How do you grip a surface made of a helix and the exposed edge of a strand? The helix mixes greasy side chains with a charged lysine, while the strand offers backbone groups that need hydrogen-bond partners. That is the problem posed by our target, a heavy-metal-associated domain-containing protein from a Chloroflexota bacterium. Every structure here is predicted, and every verdict on binding is computed from those structures rather than measured.

Here is the target: MDRIELPVGGVTCGGCAGRVSKALLAVPGVTTALVNDDRSQVTIEGAALERHVLVSAIQDAGYQVLAPTMIALGADDGASCCGGSSEGCC

And here is the starting nanobody, numbered sequentially rather than by an antibody scheme: EVQLLESGGGLVQPGGSLRLSCAASGRIESFDEMAWFRQAPGKERELVSEIDSYGRTDYADSVKGRFTISRDNSKNTLYLQMNSLKPEDTAVYYCNAISASGNLYRAYWGQGTLVTVSS

This is the structural model for those sequences.
Amino acid sequence: MDRIELPVGGVTCGGCAGRVSKALLAVPGVTTALVNDDRSQVTIEGAALERHVLVSAIQDAGYQVLAPTMIALGADDGASCCGGSSEGCC
Amino acid sequence: EVQLLESGGGLVQPGGSLRLSCAASGRIESFDEMAWFRQAPGKERELVSEIDSYGRTDYADSVKGRFTISRDNSKNTLYLQMNSLKPEDTAVYYCNAISASGNLYRAYWGQGTLVTVSS
């Protein structure tokens, strides 16, 4: 059982935490996802986990994966998790 | 432990129909979401359709208007009605369920059922 912790950005609402978790759980091998209380980190458990796959899944869902202390110039996320998606996210 | 078991796959001609079933060993109303995924040979697993605990559904663009997801809580079963099947629908179809307890989300997967659409 592998465990990976990823710092995340753009997870600004309760619904966003669920959407990030769902995106990760769609990755084969992922068993659980836990977003922490302040929505700054997700912990993923599963088998044969690959960090780059998990990072891609989060980004494809419209969120950011951050370095622990990174103050990078990111894409303008506008603090919204509901860009052109047909689903509500918040 | 929750187990999901798919059935209903098989060989069908283009334009035909199949109904996939996914029987759950636990109560399906306790899941936050259920879904069907598929994986064609040499391709990544992709979302086909999903249904949440409120009955809201969503579909991949490639199957909209042809596939219908549903679930029957009294039978503990998730369904996928597949109509107007095309050769590109050929794949192993997987049942998926997600449960949540607070912020902890857990996924469950079936073993898959093969659907082949060929003349």

The target's helix contributes G18, S21, K22, L25 and A26, followed by P28 in a loop and the strand from T31 to V35. The binder lays CDR3 along that strand, while its framework residues F37 and W109 rest on A26, and R45 on P28.

We begin with A107V. The binder's alanine touches the target's L25 and shares a backbone hydrogen bond with T31. If we apply this swap, predicted binding goes down. Valine keeps both interactions and adds packing on T31, but the binder's F37 loses A26. The branched side chain probably needs more room than it has, so we keep alanine.

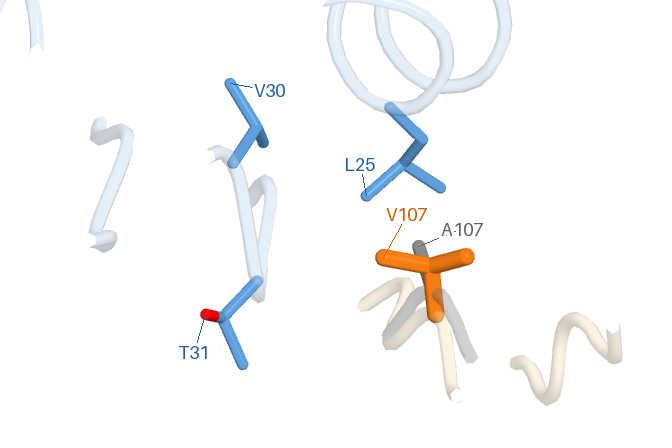
A107V beside the target's L25, V30 and T31, with the old side chain in gray, the new one in orange and target residues in blue. Dashes in these pictures mark polar contacts in a single prediction; a bond that most other predictions lack is treated as absent in the text.

The next step is E33N+S99R+S101R+Y105W. The binder's E33 forms a salt bridge with the target's K22, and neither serine has a steady contact. Y105 lies on G18, S21 and L25, its backbone bonded to the target's A33. Relative to the starting design, these swaps make the modelled interaction stronger, and all four enter the current lead. N33 only grazes K22, the arginines find no steady partner, and W105 keeps the tyrosine's contacts. Its broader ring may cover the helix better, but this step cannot assign credit.

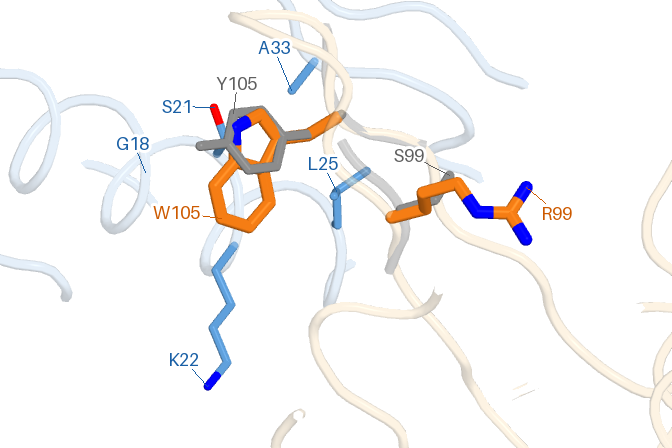
Y105W and S99R, shown with the target's G18, S21, K22, L25 and A33.

Now take S30L+N33E+G55D+W105L. The binder's S30 and G55 have no steady contacts, N33 grazes K22, and W105 spans the helix. Here, predicted binding suffers badly. L30 and D55 engage nothing, and E33 regains its salt bridge, but L105 misses G18. The binder's R45 also loses P28, and I98 loses K22. Reduced helix coverage is a plausible cause, though four things change at once.

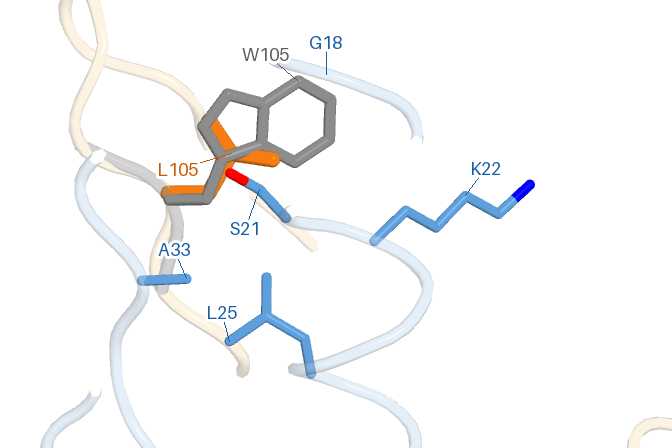
W105L with the target's G18, S21, K22, L25 and A33.

What about N33E alone, replacing the asparagine that grazes K22? When it is introduced into the current lead, computed binding holds steady. The glutamate packs on K22 and forms a salt bridge, while W105 gains contact with that lysine and I98 loses it. An exposed ion pair may only just repay the cost of shedding water. Asparagine stays.

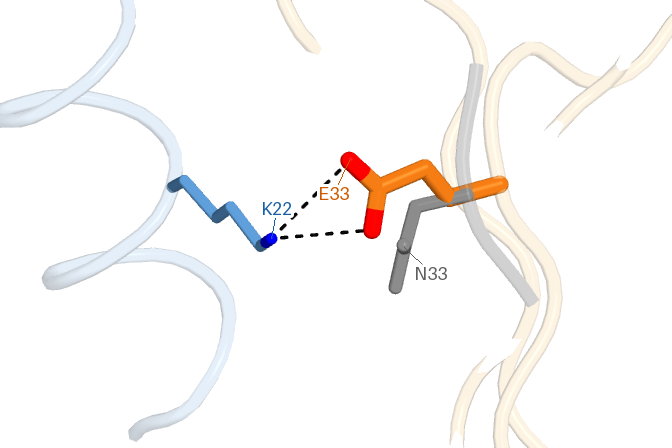
N33E beside the target's K22.

We turn to I98W, where the CDR3 isoleucine packs against the target's K22 and L25. Following this swap, the target is predicted to be bound far worse than by the current lead. The model cannot settle on a reliable arrangement, so we have no new contacts to read. Tryptophan is probably too bulky for this space.

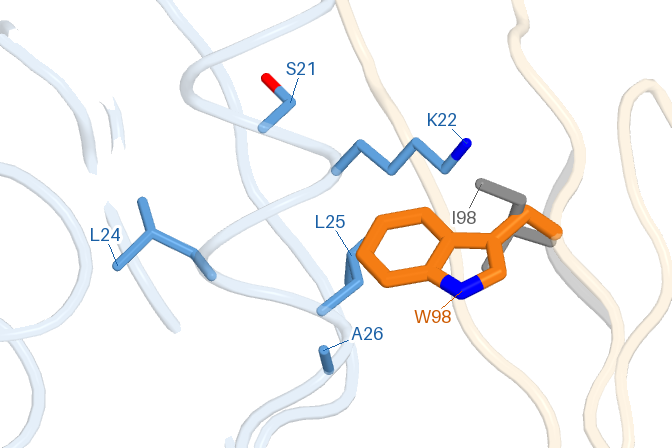
I98W laid onto the earlier design's pose, with the target's S21, K22, L24, L25 and A26.

Next is W105T, at the ring covering the target's G18, S21 and L25. If we make this change, expected binding drops sharply, and the complex cannot be placed with confidence. Threonine could in principle still make the backbone bond to the target's A33, which suggests that the large side chain matters in its own right.

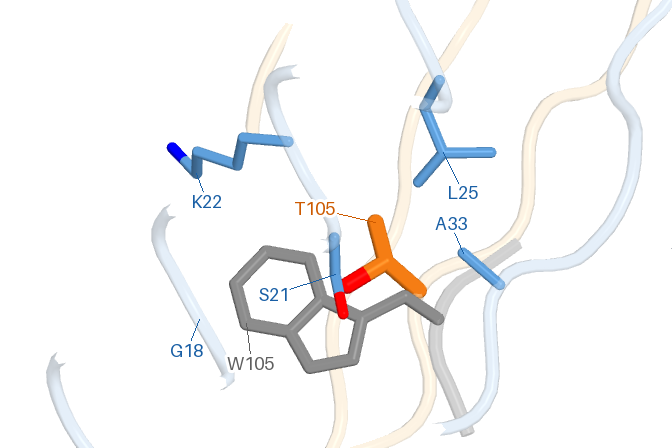
W105T with the target's G18, S21, K22, L25 and A33.

Consider E50F+I98A+N103Q+R106W. In the current lead, E50 of CDR2 forms a salt bridge with the target's K22, and I98 touches K22 and L25. N103 hydrogen-bonds to the backbone of V35, and R106 rests on T32. These swaps make the predicted interaction far weaker, leaving no trustworthy pose. Losing a charge pair and shrinking a hydrophobic contact could both hurt, but we cannot single out a cause.

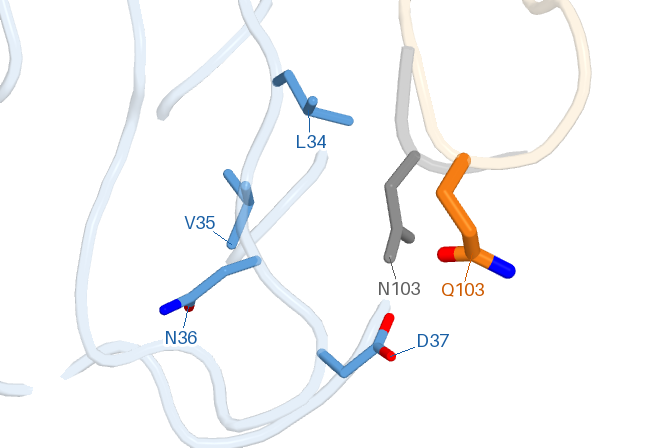
N103Q laid onto the earlier design's pose, with the target's L34, V35, N36 and D37.

Then comes S30I, at a CDR1 serine with no steady target contact. With this swap, modelled binding improves, and I30 joins the current lead. The isoleucine has no steady contact either, although W105 now reaches K22. That contact also appeared with N33E without benefit, so the contacts don't really explain the gain. An effect on the shape of CDR1 is one possibility.

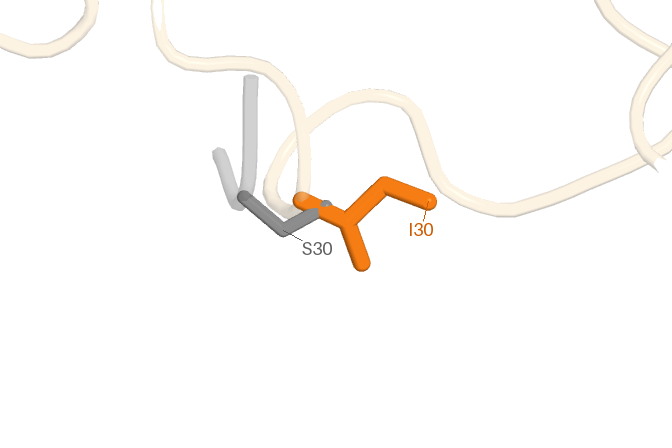
S30I, with no target residue close enough to be drawn.

Now we try I98T+L104F+W105F+A107V. The binder's I98, W105 and A107 surround the target's L25, while L104 lies on T32 and L34. When these swaps enter the current lead, predicted binding declines steeply, and no dependable pose emerges. A107V was already unfavorable alone, and reshaping so much packing together probably adds to the damage.

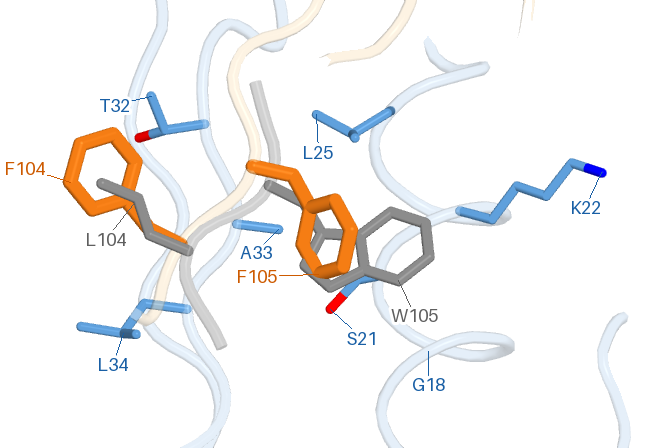
W105F and L104F laid onto the earlier design's pose, with the target's G18, S21, K22, L25, T32, A33 and L34.

Take R106W by itself, at the arginine resting on the target's T32. Following this swap, we expect the target to be bound less well. Tryptophan still touches T32, but the binder's L104 loses that contact and I98 loses K22. A rigid ring may fit along the strand less comfortably than arginine's flexible chain.

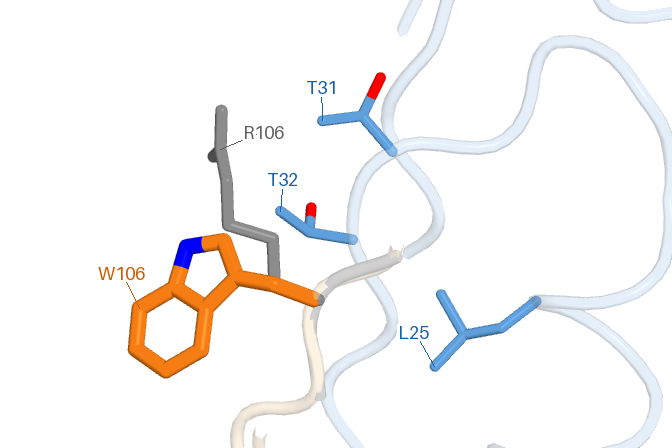
R106W with the target's L25, T31 and T32.

With A107N, we revisit the alanine that touches L25 and pairs with the backbone of T31. If we apply it, computed binding goes down a long way. Asparagine keeps those interactions, packs on T31 and adds hydrogen bonds to the backbone of the target's L25 and V30. Yet the binder's R45 loses P28, and I98 loses K22. As with valine, a larger residue gains locally while a framework contact disappears, which suggests that it pushes the binder out of position.

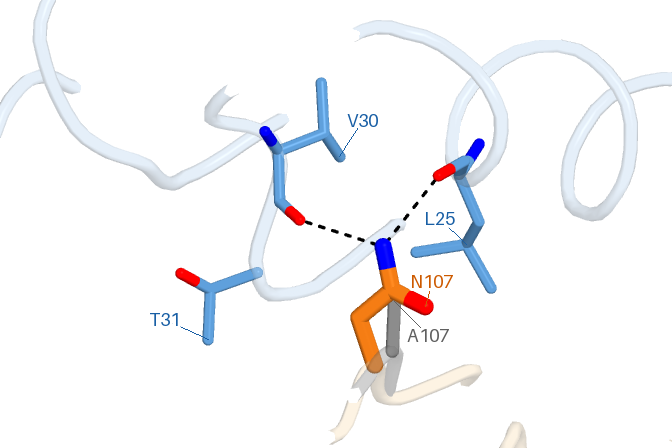
A107N with the target's L25, V30 and T31.

Here is W105L on its own, where tryptophan now covers the target's G18, S21, K22 and L25. Relative to the current lead, it makes the predicted interaction weaker. Leucine holds S21, L25 and the backbone bond, but misses G18 and K22, and I98 also loses K22. Glycine leaves a flat patch on a helix, which a broad ring probably covers better than a short, branched chain.

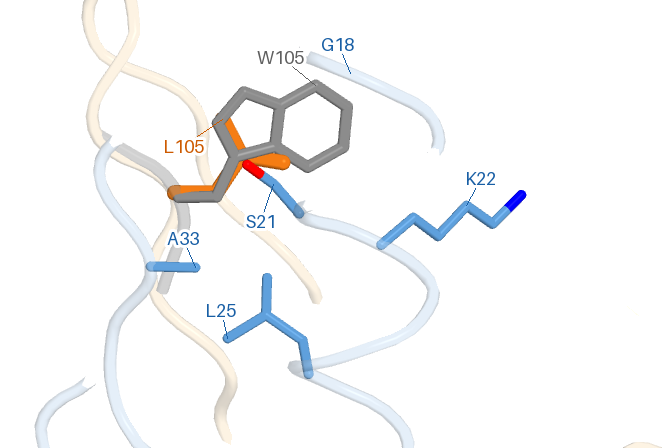
W105L with the target's G18, S21, K22, L25 and A33.

And W105Y, which returns that same helix-spanning position to its original residue? Modelled binding suffers. Tyrosine keeps G18, S21, L25 and the backbone bond but misses K22, and the binder's L104 loses T32. This comparison isolates a preference for tryptophan, probably for its larger surface, and suggests that Y105W contributed to the earlier gain.

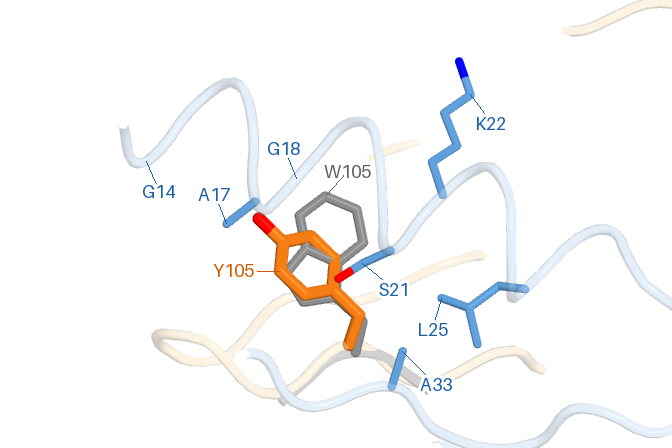
W105Y with the target's G14, A17, G18, S21, K22, L25 and A33.

We move to E50D, at the glutamate paired with the target's K22. When it is introduced, predicted binding declines. Aspartate makes no steady target contact. It has the same charge but one fewer methylene, so it most likely falls short of the lysine.

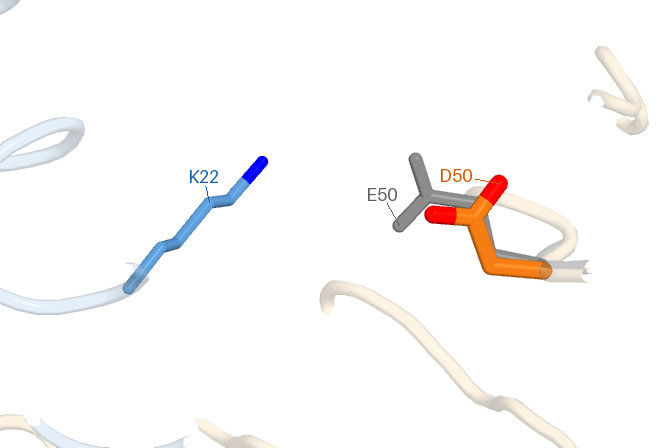
E50D beside the target's K22.

Next comes N103L+L104I+W105N+R106L. These binder residues respectively touch the target's V35 backbone, T32 and L34, the helix, and T32. Following these swaps, the target is expected to be bound far worse, and the model offers no convincing placement. Leucine cannot make N103's side-chain hydrogen bond, and asparagine lacks the ring at 105. Either could contribute.

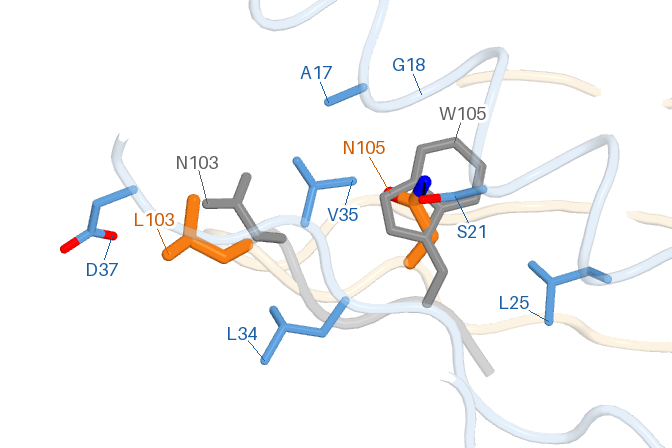
W105N and N103L with the target's A17, G18, S21, L25, L34, V35 and D37.

Now consider N33Y+N103D+L104I+W105D. The binder's N33 grazes K22, N103 bonds to V35, L104 lies on T32 and L34, and W105 covers the helix. If we apply this set, predicted binding falls heavily, again without a reliable pose. A small, charged residue seems ill suited to covering L25, but the combination tells us little about each swap.

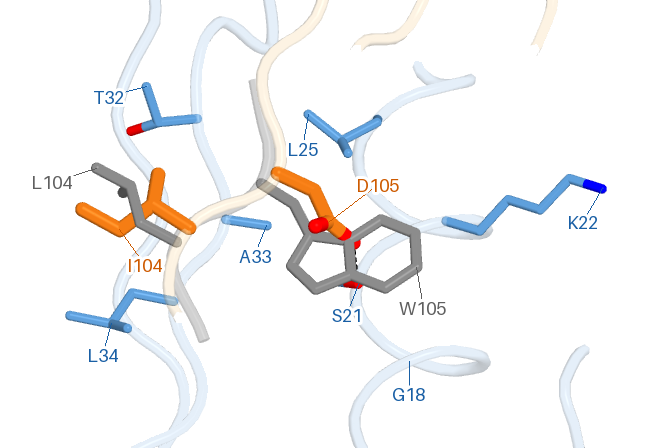
W105D and L104I with the target's G18, S21, K22, L25, T32, A33 and L34.

Then we try N33F, at the asparagine that hardly reaches the target's K22. Relative to the current lead, it makes the computed interaction stronger, and we keep it. Phenylalanine packs on K22, although I98 loses that contact and L104 loses T32. Lysine has a long hydrocarbon stem, and a ring can lie against it and perhaps attract its positive tip. With E50 already supplying a salt bridge, that may be worth more than the second acid offered by N33E.

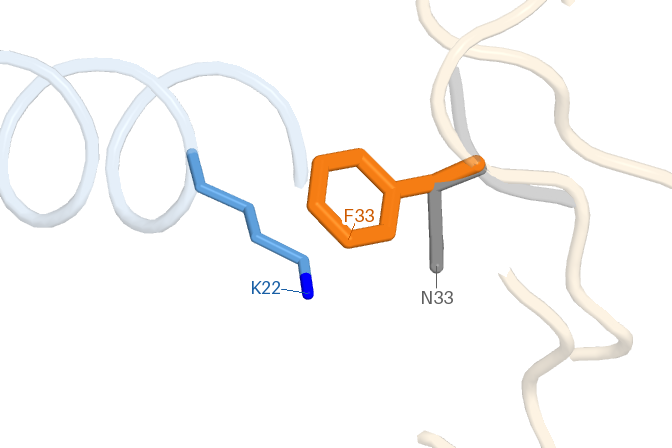
N33F beside the target's K22.

That gives us the best design overall, S30I+E33F+S99R+S101R+Y105W relative to the start, with a confidently modelled interface and far better predicted binding.

Its sequence is: EVQLLESGGGLVQPGGSLRLSCAASGRIEIFDFMAWFRQAPGKERELVSEIDSYGRTDYADSVKGRFTISRDNSKNTLYLQMNSLKPEDTAVYYCNAIRARGNLWRAYWGQGTLVTVSS

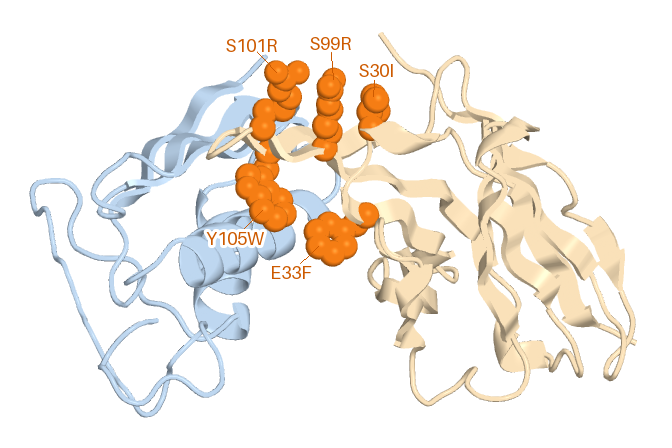
The whole final complex, with the target in pale blue, the binder in pale orange and the side chains that differ from the start as orange spheres.

So what does this target want? The predictions favor a broad ring at binder position 105, with tryptophan the best of those tried, lying across the target's G18, S21, K22 and L25. Around K22, they favor phenylalanine at binder position 33 and a glutamate long enough to reach from 50. Beside L25, they favor isoleucine over tryptophan at 98 and a small alanine at 107.

Along the target's strand, the favored design keeps backbone bonds from binder positions 105 and 107, and prefers arginine to tryptophan at 106. It also retains N103, L104 and the framework contacts on A26 and P28, though none of these is tested alone. Isoleucine at binder position 30 helps for unclear reasons, and the arginines at 99 and 101 have no demonstrated role.

The predictions argue against shrinking 105, shortening 50 or crowding 98 and 107. They also warn us that an added hydrogen bond or salt bridge need not help, since what it gains locally may be lost elsewhere in the fit.